# A nanobody at the arginine-rich surface of a laccase domain protein

The target was a laccase domain-containing protein from a Cloacimonadota bacterium, and the sequence used may represent a single domain of it.

Target sequence: MKTWLHLGEKTPDYRRVMSAQDDIRIGGKIIPKGRTVIAEQIAGAGIHVCSEADGGAGWGDHSQIAGVDALITSVPGQYLLVRTADCYPVLLQDAQNRAVAAIHSGREGTRLNIVGKTVRVLQDEYGILPAEITAHIGAGICARHYEVDEATWESFNTSLKEMGCAADAAPAGSRHLDLRLAIFRQLIAAGIPFYDIEQQFVCTLESAVHHSYRRDRTSNRQMNLIGLEYE

Starting nanobody sequence: QVQLQESGGGLVQPGGSLRLSCAASGSTSNIDEMGWYRQAPGKQREQVATITVLGLTDYADSVKGRFTISRDNAKNTVYLQMNSLKPEDTAVYYCNASWAIMGEILKESWGQGTQVTVSS

Predicted complex (target, then binder):
């Protein structure tokens, strides 16, 4: 078994792929829609452990996986898709390729520690230790561009402080959120060694090759995928 | 909570022009993006053109240079000017409006569609 993953940019675009007849094309790789699972992404901390029957969820008449922002699979040849434009995609890879996870960590999912909860589910379901995980934090909106209202700012920072993952953005009192730093600290607190946390350090708002909702008010999304493959 | 009303479809000769209109009503202040999709018989629906509330446009390669999307934010109406029409443009054209709840949760609404037929 091997793991394949892709942290998306503007192309391929989720909306265009949804309306196309063809399977997903990323470079020279073709990924069957019938082997791909899509989360609903309701800005929560719900996590779904996929089965063989979940393949194709979110395509055609097959509904997306309801109520979740994170997916886990151990099914060979199955791919997990989360979509982003400013929220952070987090992909989790196991050193022994027993399972993979795809996480949509936006403002509320980060406040609720969806990444830490997903690491725990990997341990509880598969015996995967946090030290055996490599985490990949993709592109998202950086703190320089993520000002929120005071109530949101207070709620977010209170929750992060309560879990020991405070991620105050500079300048102090600016009502900016640093989702990337919060997610990084949550992964550390979950037991993933810092040298196993890969980070793109790309701001979607500043990047010409990423979709950004705050910049463009677009419904277009990056496609972020992770899957288990036969060698 | 967003209703879409399409108009402007019809029969036109090759090389001709049509202008589609789609008016949004209901909770329109939240609409981020509007656009046109089309579906020919036996095919899946495909994106034709989209425009955000900020005026940013995106076109399918097959229509670039022939179709122009525009938006009147005050009327919550999107238009598709279709020039140099070809038989392969024959389809039902659907209006779409989309928005993101809390900037994170993508929602959308579809119109009922309007038939465009390009035939001599």
């Amino acid at each position: 078994m091997k793991t394949w993953l892709h942290l998306g940019e503007k192309t391929p675009d989720y909306r265009r792929v949804m309306s196309a007849q063809d399977d997903i094309r990323i470079g020279g790789k073709i990924i069957p829609k019938g082997r791909t699972v899509i989360a609903e992404q309701i800005a929560g901390a719900g996590i779904h452990v996929c089965s063989e029957a979940d393949g194709g969820a979110g395509w055609g008449d097959h509904s997306q996986i309801a109520g979740v922002d994170a997916l886990i699979t151990s099914v060979p040849g199955q791919y997990l898709l989360v979509r982003t434009a400013d929220c952070y995609p987090v992909l989790l890879q196991d050193a022994q390729n027993r399972a993979v996870a795809a996480i949509h960590s936006g403002r509320e999912g980060t406040r609720l520690n969806i990444v830490g909860k997903t690491v725990r589910v990997l341990q509880d379901e598969y015996g995967i230790l946090p030290a055996e995980i490599t985490a990949h934090i993709g592109a998202g909106i950086c703190a320089r561009h993520y000002e929120v209202d005071e109530a949101t700012w207070e709620s977010f920072n209170t929750s992060l402080k309560e879990m020991g993952c405070a991620a105050d953005a500079a300048p102090a009192g600016s009502r900016h959120l640093d989702l990337r730093l919060a997610i990084f600290r949550q992964l550390i607190a979950a037991g993933i060694p810092f040298y196993d946390i890969e980070q793109q350090f790309v701001c979607t708002l500043e990047s010409a090759v990423h979709h950004s909702y705050r910049r463009d008010r677009t419904s277009n999304r990056q496609m972020n995928l992770i899957g288990l493959e036969y060698e | 909570q967003v209703q879409l009303q399409e108009s402007g479809g019809g029969l036109v000769q090759p090389g001709g022009s049509l202008r589609l209109s789609c008016a949004a009503s209901g909770s329109t202040s939240n609409i981020d993006e509007m656009g046109w999709y089309r579906q020919a018989p036996g095919k899946q629906r495909e994106q034709v053109a989209t425009i955000t509330v900020l005026g940013l446009t995106d076109y399918a390669d097959s229509v670039k240079g022939r179709f122009t999307i525009s938006r009147d934010n005050a009327k919550n109406t999107v238009y598709l000017q279709m020039n140099s029409l070809k038989p392969e443009d024959t389809a039902v054209y659907y209006c779409n409006a989309s928005w993101a709840i809390m900037g994170e949760i993508l929602k959308e609404s579809w119109g009922q569609g309007t038939q465009v037929t390009v035939s001599s």

The site was built mostly from loops. One ran from target Y213 to R221 and carried several arginines alongside D216, T218 and S219. A helix supplied target R15, R16 and S19, and a less charged patch included target I42, A43, C87 and G106. Residues are numbered sequentially along each chain, with no antibody numbering scheme.

In the starting design, the nanobody's first two binding loops, CDR1 and CDR2, lay against the target's Y213–R221 loop. CDR3 reached from there to the less charged patch, while framework, CDR2 and CDR3 residues met the helix. All structures and effects on binding described here came from computation, not experiment. Each step made an edit to the parent, the best design up to that point, and was ranked against it.

## Along the target's Y213–R221 loop

The first step, S98N in CDR3, left the ranking about where it was. Binder S98 had only grazed target S219, and the longer asparagine made similarly faint contact with target S219 and R15. Elsewhere, binder Y37 and Q47 lost their contacts with target S19, and binder N96 lost its hydrogen bond to target R15. The amide seemed to have found no firm partner, though the contacts did not explain why those losses cost so little. The parent kept its serine.

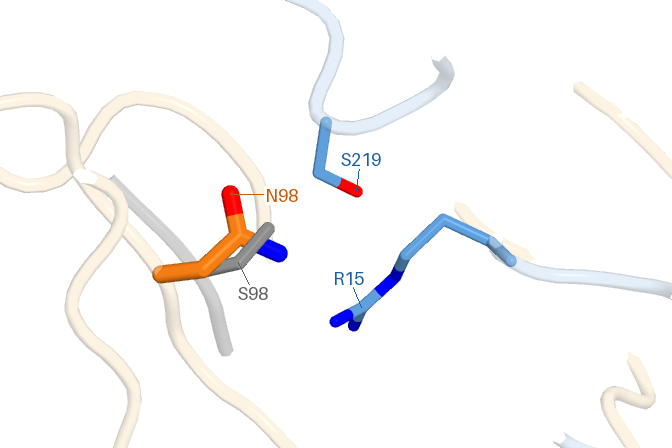
Binder edit S98N beside target R15 and S219, with the old side chain in gray, the new one in orange and target residues in blue. Here and below, any dashes link polar atoms that lie close in one sampled model; the discussion ignores those that don't recur across predictions.

With D32L in CDR1, the design ranked far worse and was set aside. Binder D32 had rested against target Y213 and R217, with a hydrogen bond to the tyrosine and a salt bridge to the arginine. Leucine stayed in contact with both but could form neither bond. Hydrogen bonds also disappeared between binder E33 and target T218, binder Q47 and target S19, and binder T52 and the backbone of target D216. New salt bridges, from binder E33 to target R15 and from binder K107 to target E40, did not compensate. The missing charge need not have been the cause: a bulky, nonpolar side chain in this polar spot may have shifted the surrounding interface.

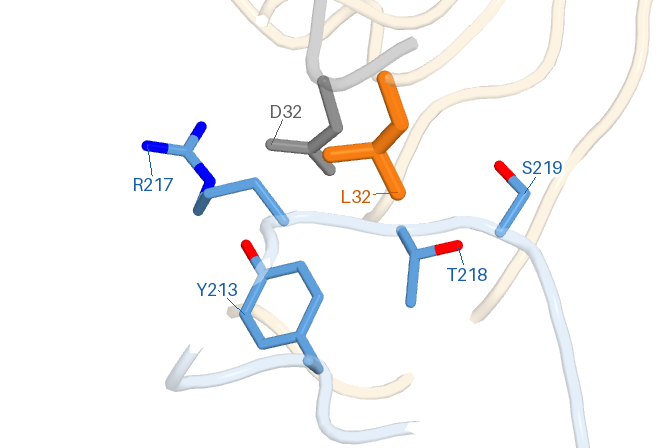
Binder edit D32L with target Y213, R217, T218 and S219.

V53W, in CDR2, ranked worse than the parent. Tryptophan lay against target R217 as valine had, but the neighboring binder residues T52 and L54 lost contact with that arginine, and T52 also lost its hydrogen bond to the backbone of target D216. In exchange, the backbone of binder I31 gained a hydrogen bond to target R217, and binder E33 settled against target S219. The large indole ring probably disturbed the close fit of CDR2 around the arginine, and the edit was dropped.

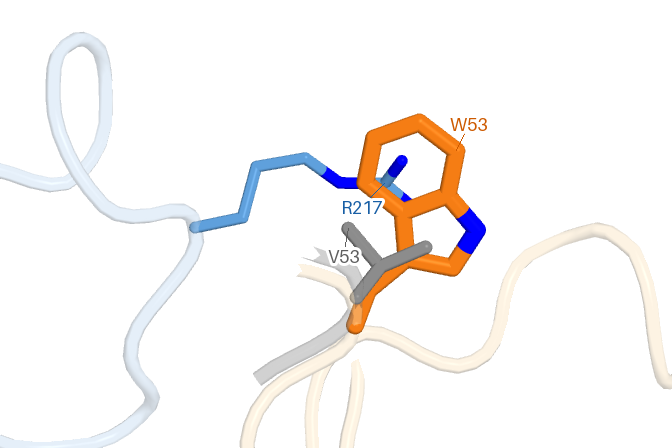
Binder edit V53W next to target R217.

The next step placed V53I at the same position, and the design ranked about level with the parent. Isoleucine made the same contact with target R217 as valine, and nothing changed elsewhere. An arginine offers a short hydrocarbon stem as well as a charged tip, and either branched side chain seemed adequate to lie beside it. The extra carbon brought no evident benefit, so valine stayed.

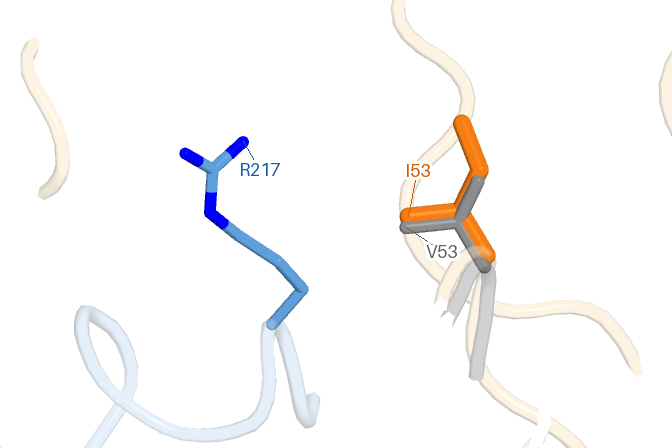
Binder edit V53I next to target R217.

S98T, back in CDR3, ranked better. Where serine had only brushed target S219, threonine sat firmly against it, with no other contacts gained or lost. Threonine keeps the hydroxyl of serine and adds a methyl group close to the backbone, which plausibly filled a small gap without moving the neighbors. The S98T design became the parent.

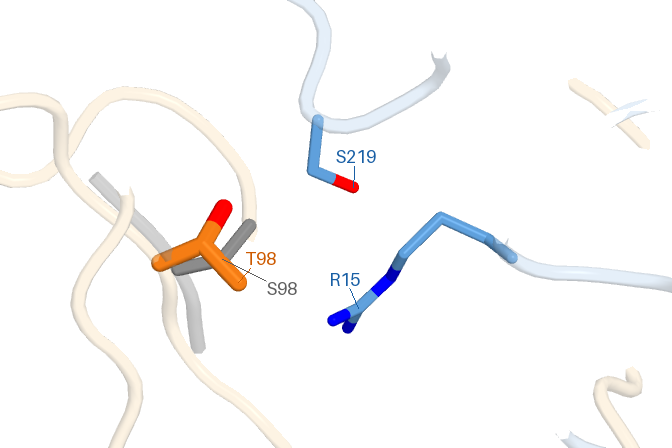
Binder edit S98T with target R15 and S219.

T52I in CDR2 produced a design that ranked far worse than this new parent. Binder T52 had formed a hydrogen bond to the backbone of target D216 while touching target R217 and T218. Isoleucine retained only the contact with T218. Binder L54 also came away from target R217, and binder L56 from target D216. Both side chains branch near the backbone, but isoleucine is larger and has no hydroxyl, suggesting that the small, hydrogen-bonded threonine held this stretch of CDR2 in place. T52 was retained.

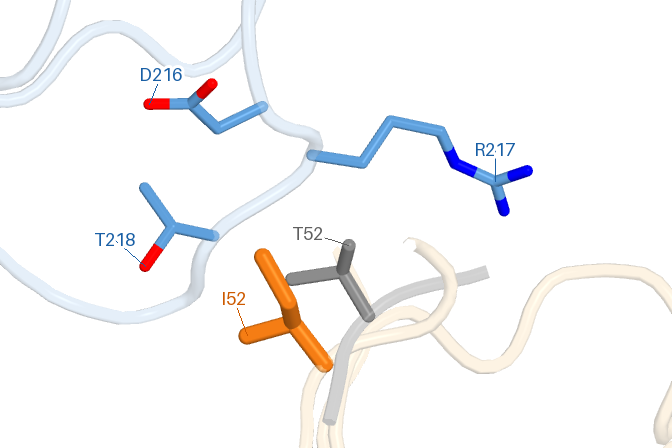
Binder edit T52I with target D216, R217 and T218.

After T98Y in CDR3, the design ranked worse. Tyrosine preserved the contact that threonine had made with target S219 and extended to target R15. However, binder L106 lost its own contact with target S219, and the hydrogen bonds from binder E33 to target T218 and from binder T52 to the backbone of target D216 were broken. The ring apparently needed more room than the position offered, gaining contact at the expense of other residues. Threonine remained in the parent.

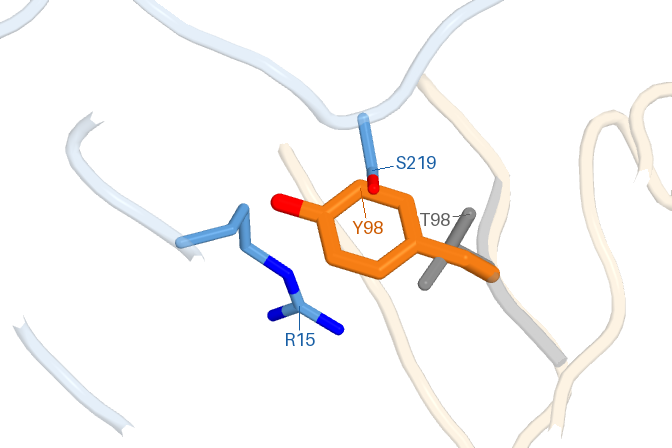
Binder edit T98Y with target R15 and S219.

Further along CDR3, G103E ranked better than the parent. Lacking a side chain, binder G103 had made only glancing contact with target Y213. Glutamate lay against that tyrosine and formed a salt bridge with target R214. Both parts of the side chain may have helped, the methylene groups meeting the aromatic residue and the carboxylate pairing with the arginine, although this step could not separate their contributions. G103E was carried forward, making S98T/G103E the parent.

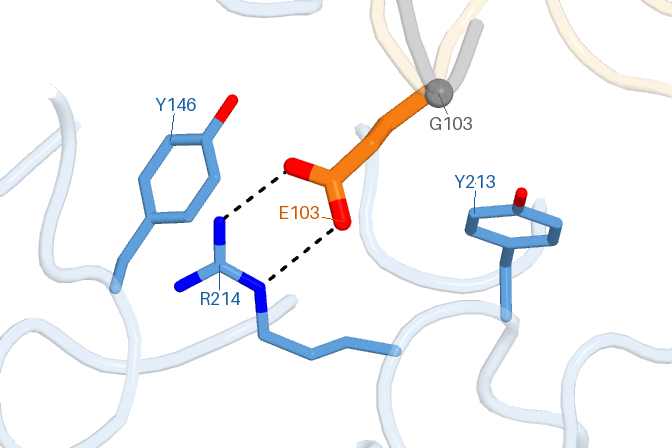
Binder edit G103E with target Y146, Y213 and R214.

## Where CDR2 met the target helix

D58E made no appreciable difference to the ranking. Binder D58 had formed a salt bridge with target R16, and the longer glutamate preserved it while adding a hydrogen bond to target N220. An added hydrogen bond need not be a net gain, because its partners give up bonds to water and a longer side chain has more freedom to lose. Such costs may have offset the new contact here, and the parent kept aspartate.

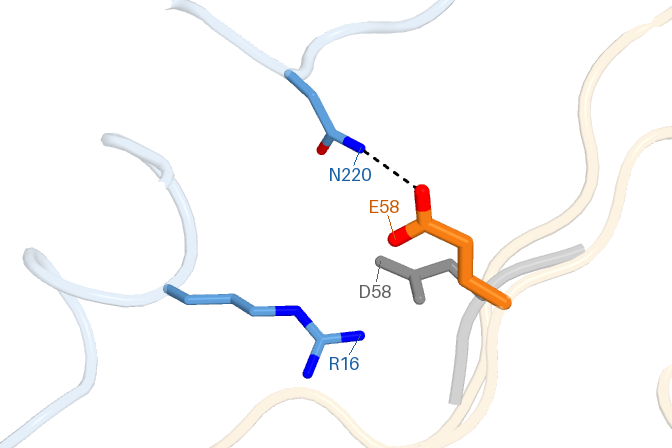
Binder edit D58E with target R16 and N220.

## CDR3 and the patch around target A43

The design carrying E104D ranked about the same as the parent. Binder E104 had fitted against target A43, C87, G106 and R107, with hydrogen bonds to the backbone of target R107 and E108. The shorter aspartate kept only the contact with target C87 and found a new hydrogen bond to target H104. Each acid thus had a polar partner, but the contacts alone did not explain why the sparser arrangement did as well. The edit was not adopted.

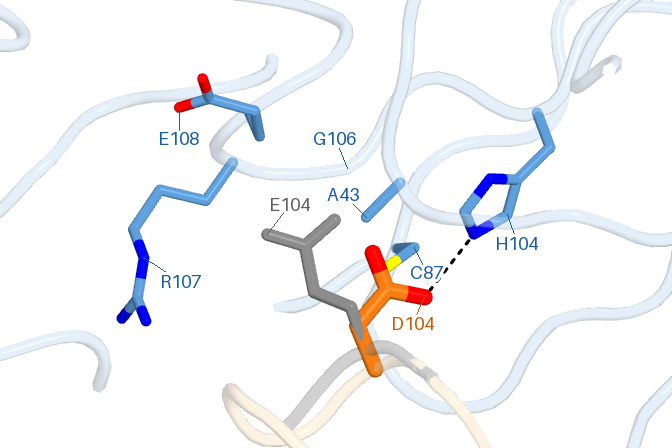
Binder edit E104D among target A43, C87, H104, G106, R107 and E108.

At the adjacent position, I105W ranked neither clearly better nor clearly worse. Binder I105 had covered target I42 and A43, whereas tryptophan rested on I42 alone. The larger ring seemed to be accommodated without finding more nonpolar surface to bury, and isoleucine stayed.

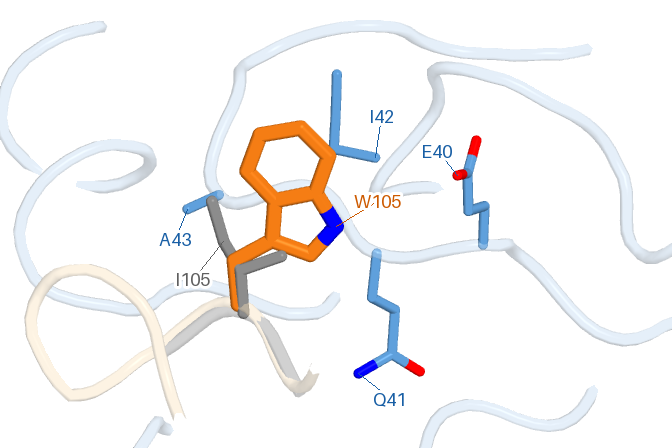
Binder edit I105W with target E40, Q41, I42 and A43.

I105F left the ranking essentially unchanged as well. Phenylalanine kept the contact of isoleucine with target I42 and gave up the one with target A43. Together with the tryptophan result, this suggested an open patch where hydrophobic side chains of quite different shapes served about equally. The parent again kept I105.

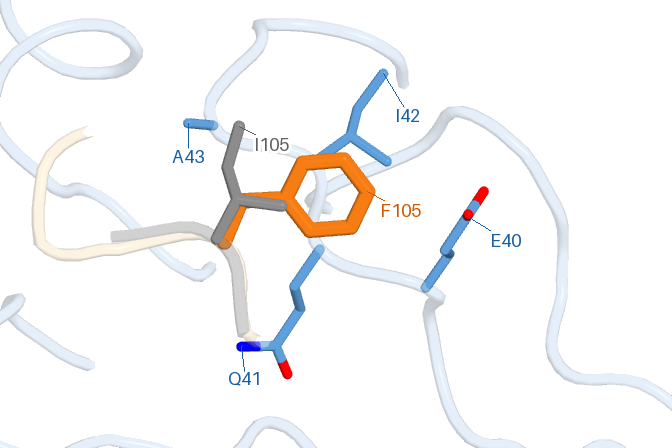
Binder edit I105F with target E40, Q41, I42 and A43.

## The salt bridges to target R217 and R15

D32G, in CDR1, ranked on a par with the parent and was not carried forward. Glycine gave up the aspartate's hydrogen bond to target Y213 and its salt bridge to target R217, leaving only slight contact with either residue. The comparison with D32L was informative, although the parents differed. Both edits removed the same polar bonds, yet only leucine rearranged contacts elsewhere and ranked far worse. The likelier problem with leucine was therefore its nonpolar bulk, with the aspartate's bonds adding little on balance to predicted binding.

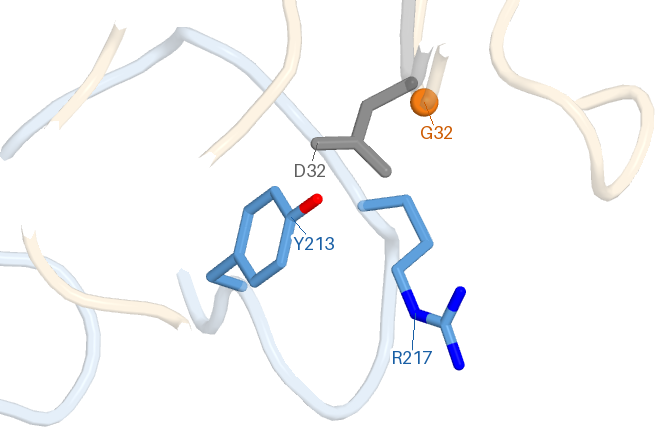
Binder edit D32G with target Y213 and R217.

With E108I in the binder's CDR3, the ranking held roughly steady. Binder E108 had formed a salt bridge with target R15, which isoleucine scarcely reached. In the parent, that arginine also had hydrogen bonds to binder Y37 and N96, which may have made the charge pair dispensable. Salt bridges open to water often contribute little, since the separated charges are already well solvated. The parent retained glutamate.

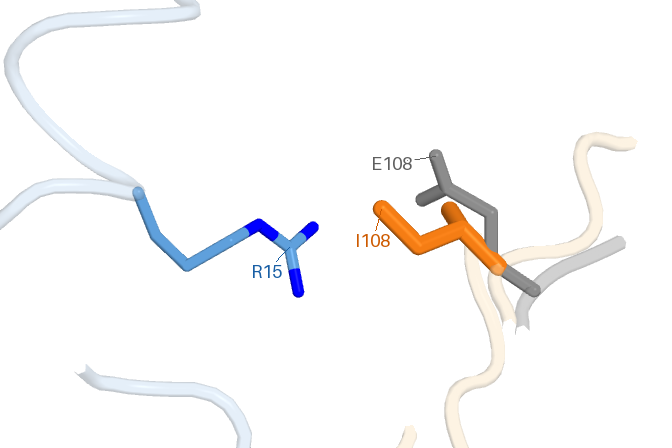
Binder edit E108I next to target R15.

## The interface as a whole

The best design overall was S98T/G103E. It ranked better than the starting nanobody, and its interface was predicted with confidence.

Final nanobody sequence: QVQLQESGGGLVQPGGSLRLSCAASGSTSNIDEMGWYRQAPGKQREQVATITVLGLTDYADSVKGRFTISRDNAKNTVYLQMNSLKPEDTAVYYCNATWAIMEEILKESWGQGTQVTVSS

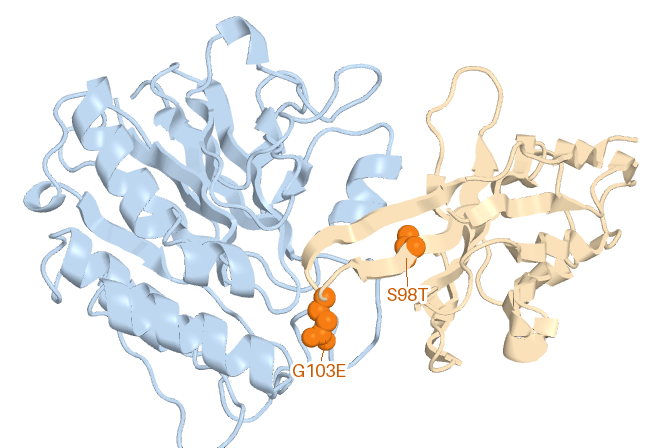
The whole final complex, with the target in pale blue, the binder in pale orange and the side chains changed by S98T/G103E as orange spheres.

The predictions favored a binder that fitted closely along the target's Y213–R221 loop. They preferred threonine at binder position 52, bonded to the backbone of target D216, and a modest branched side chain, valine or isoleucine, at position 53 against target R217. In CDR3 they favored threonine at position 98 against target S219, and glutamate at position 103, lying beside target Y213 and pairing with target R214.

Other binder positions allowed more choice. Either acid served at 58 and 104, and isoleucine, phenylalanine or tryptophan at 105, although other classes of side chain were not tried there. The salt bridges from binder D32 and E108 could each be given up with little predicted effect, so an acid facing an arginine was not automatically valuable. Binder E33, Y37, Q44, Q47, Y59 and N96 supplied further hydrogen bonds in the model, but their importance went untested.

What the predictions disfavored was added bulk against the target loop: leucine at binder position 32, isoleucine in place of the hydroxyl-bearing T52, tryptophan at 53 and tyrosine at 98. Each of these designs lost the hydrogen bond between binder T52 and the backbone of target D216. That shared loss did not prove a cause, but it pointed to side chains compact enough to leave this bond and the surrounding CDR2 contacts intact.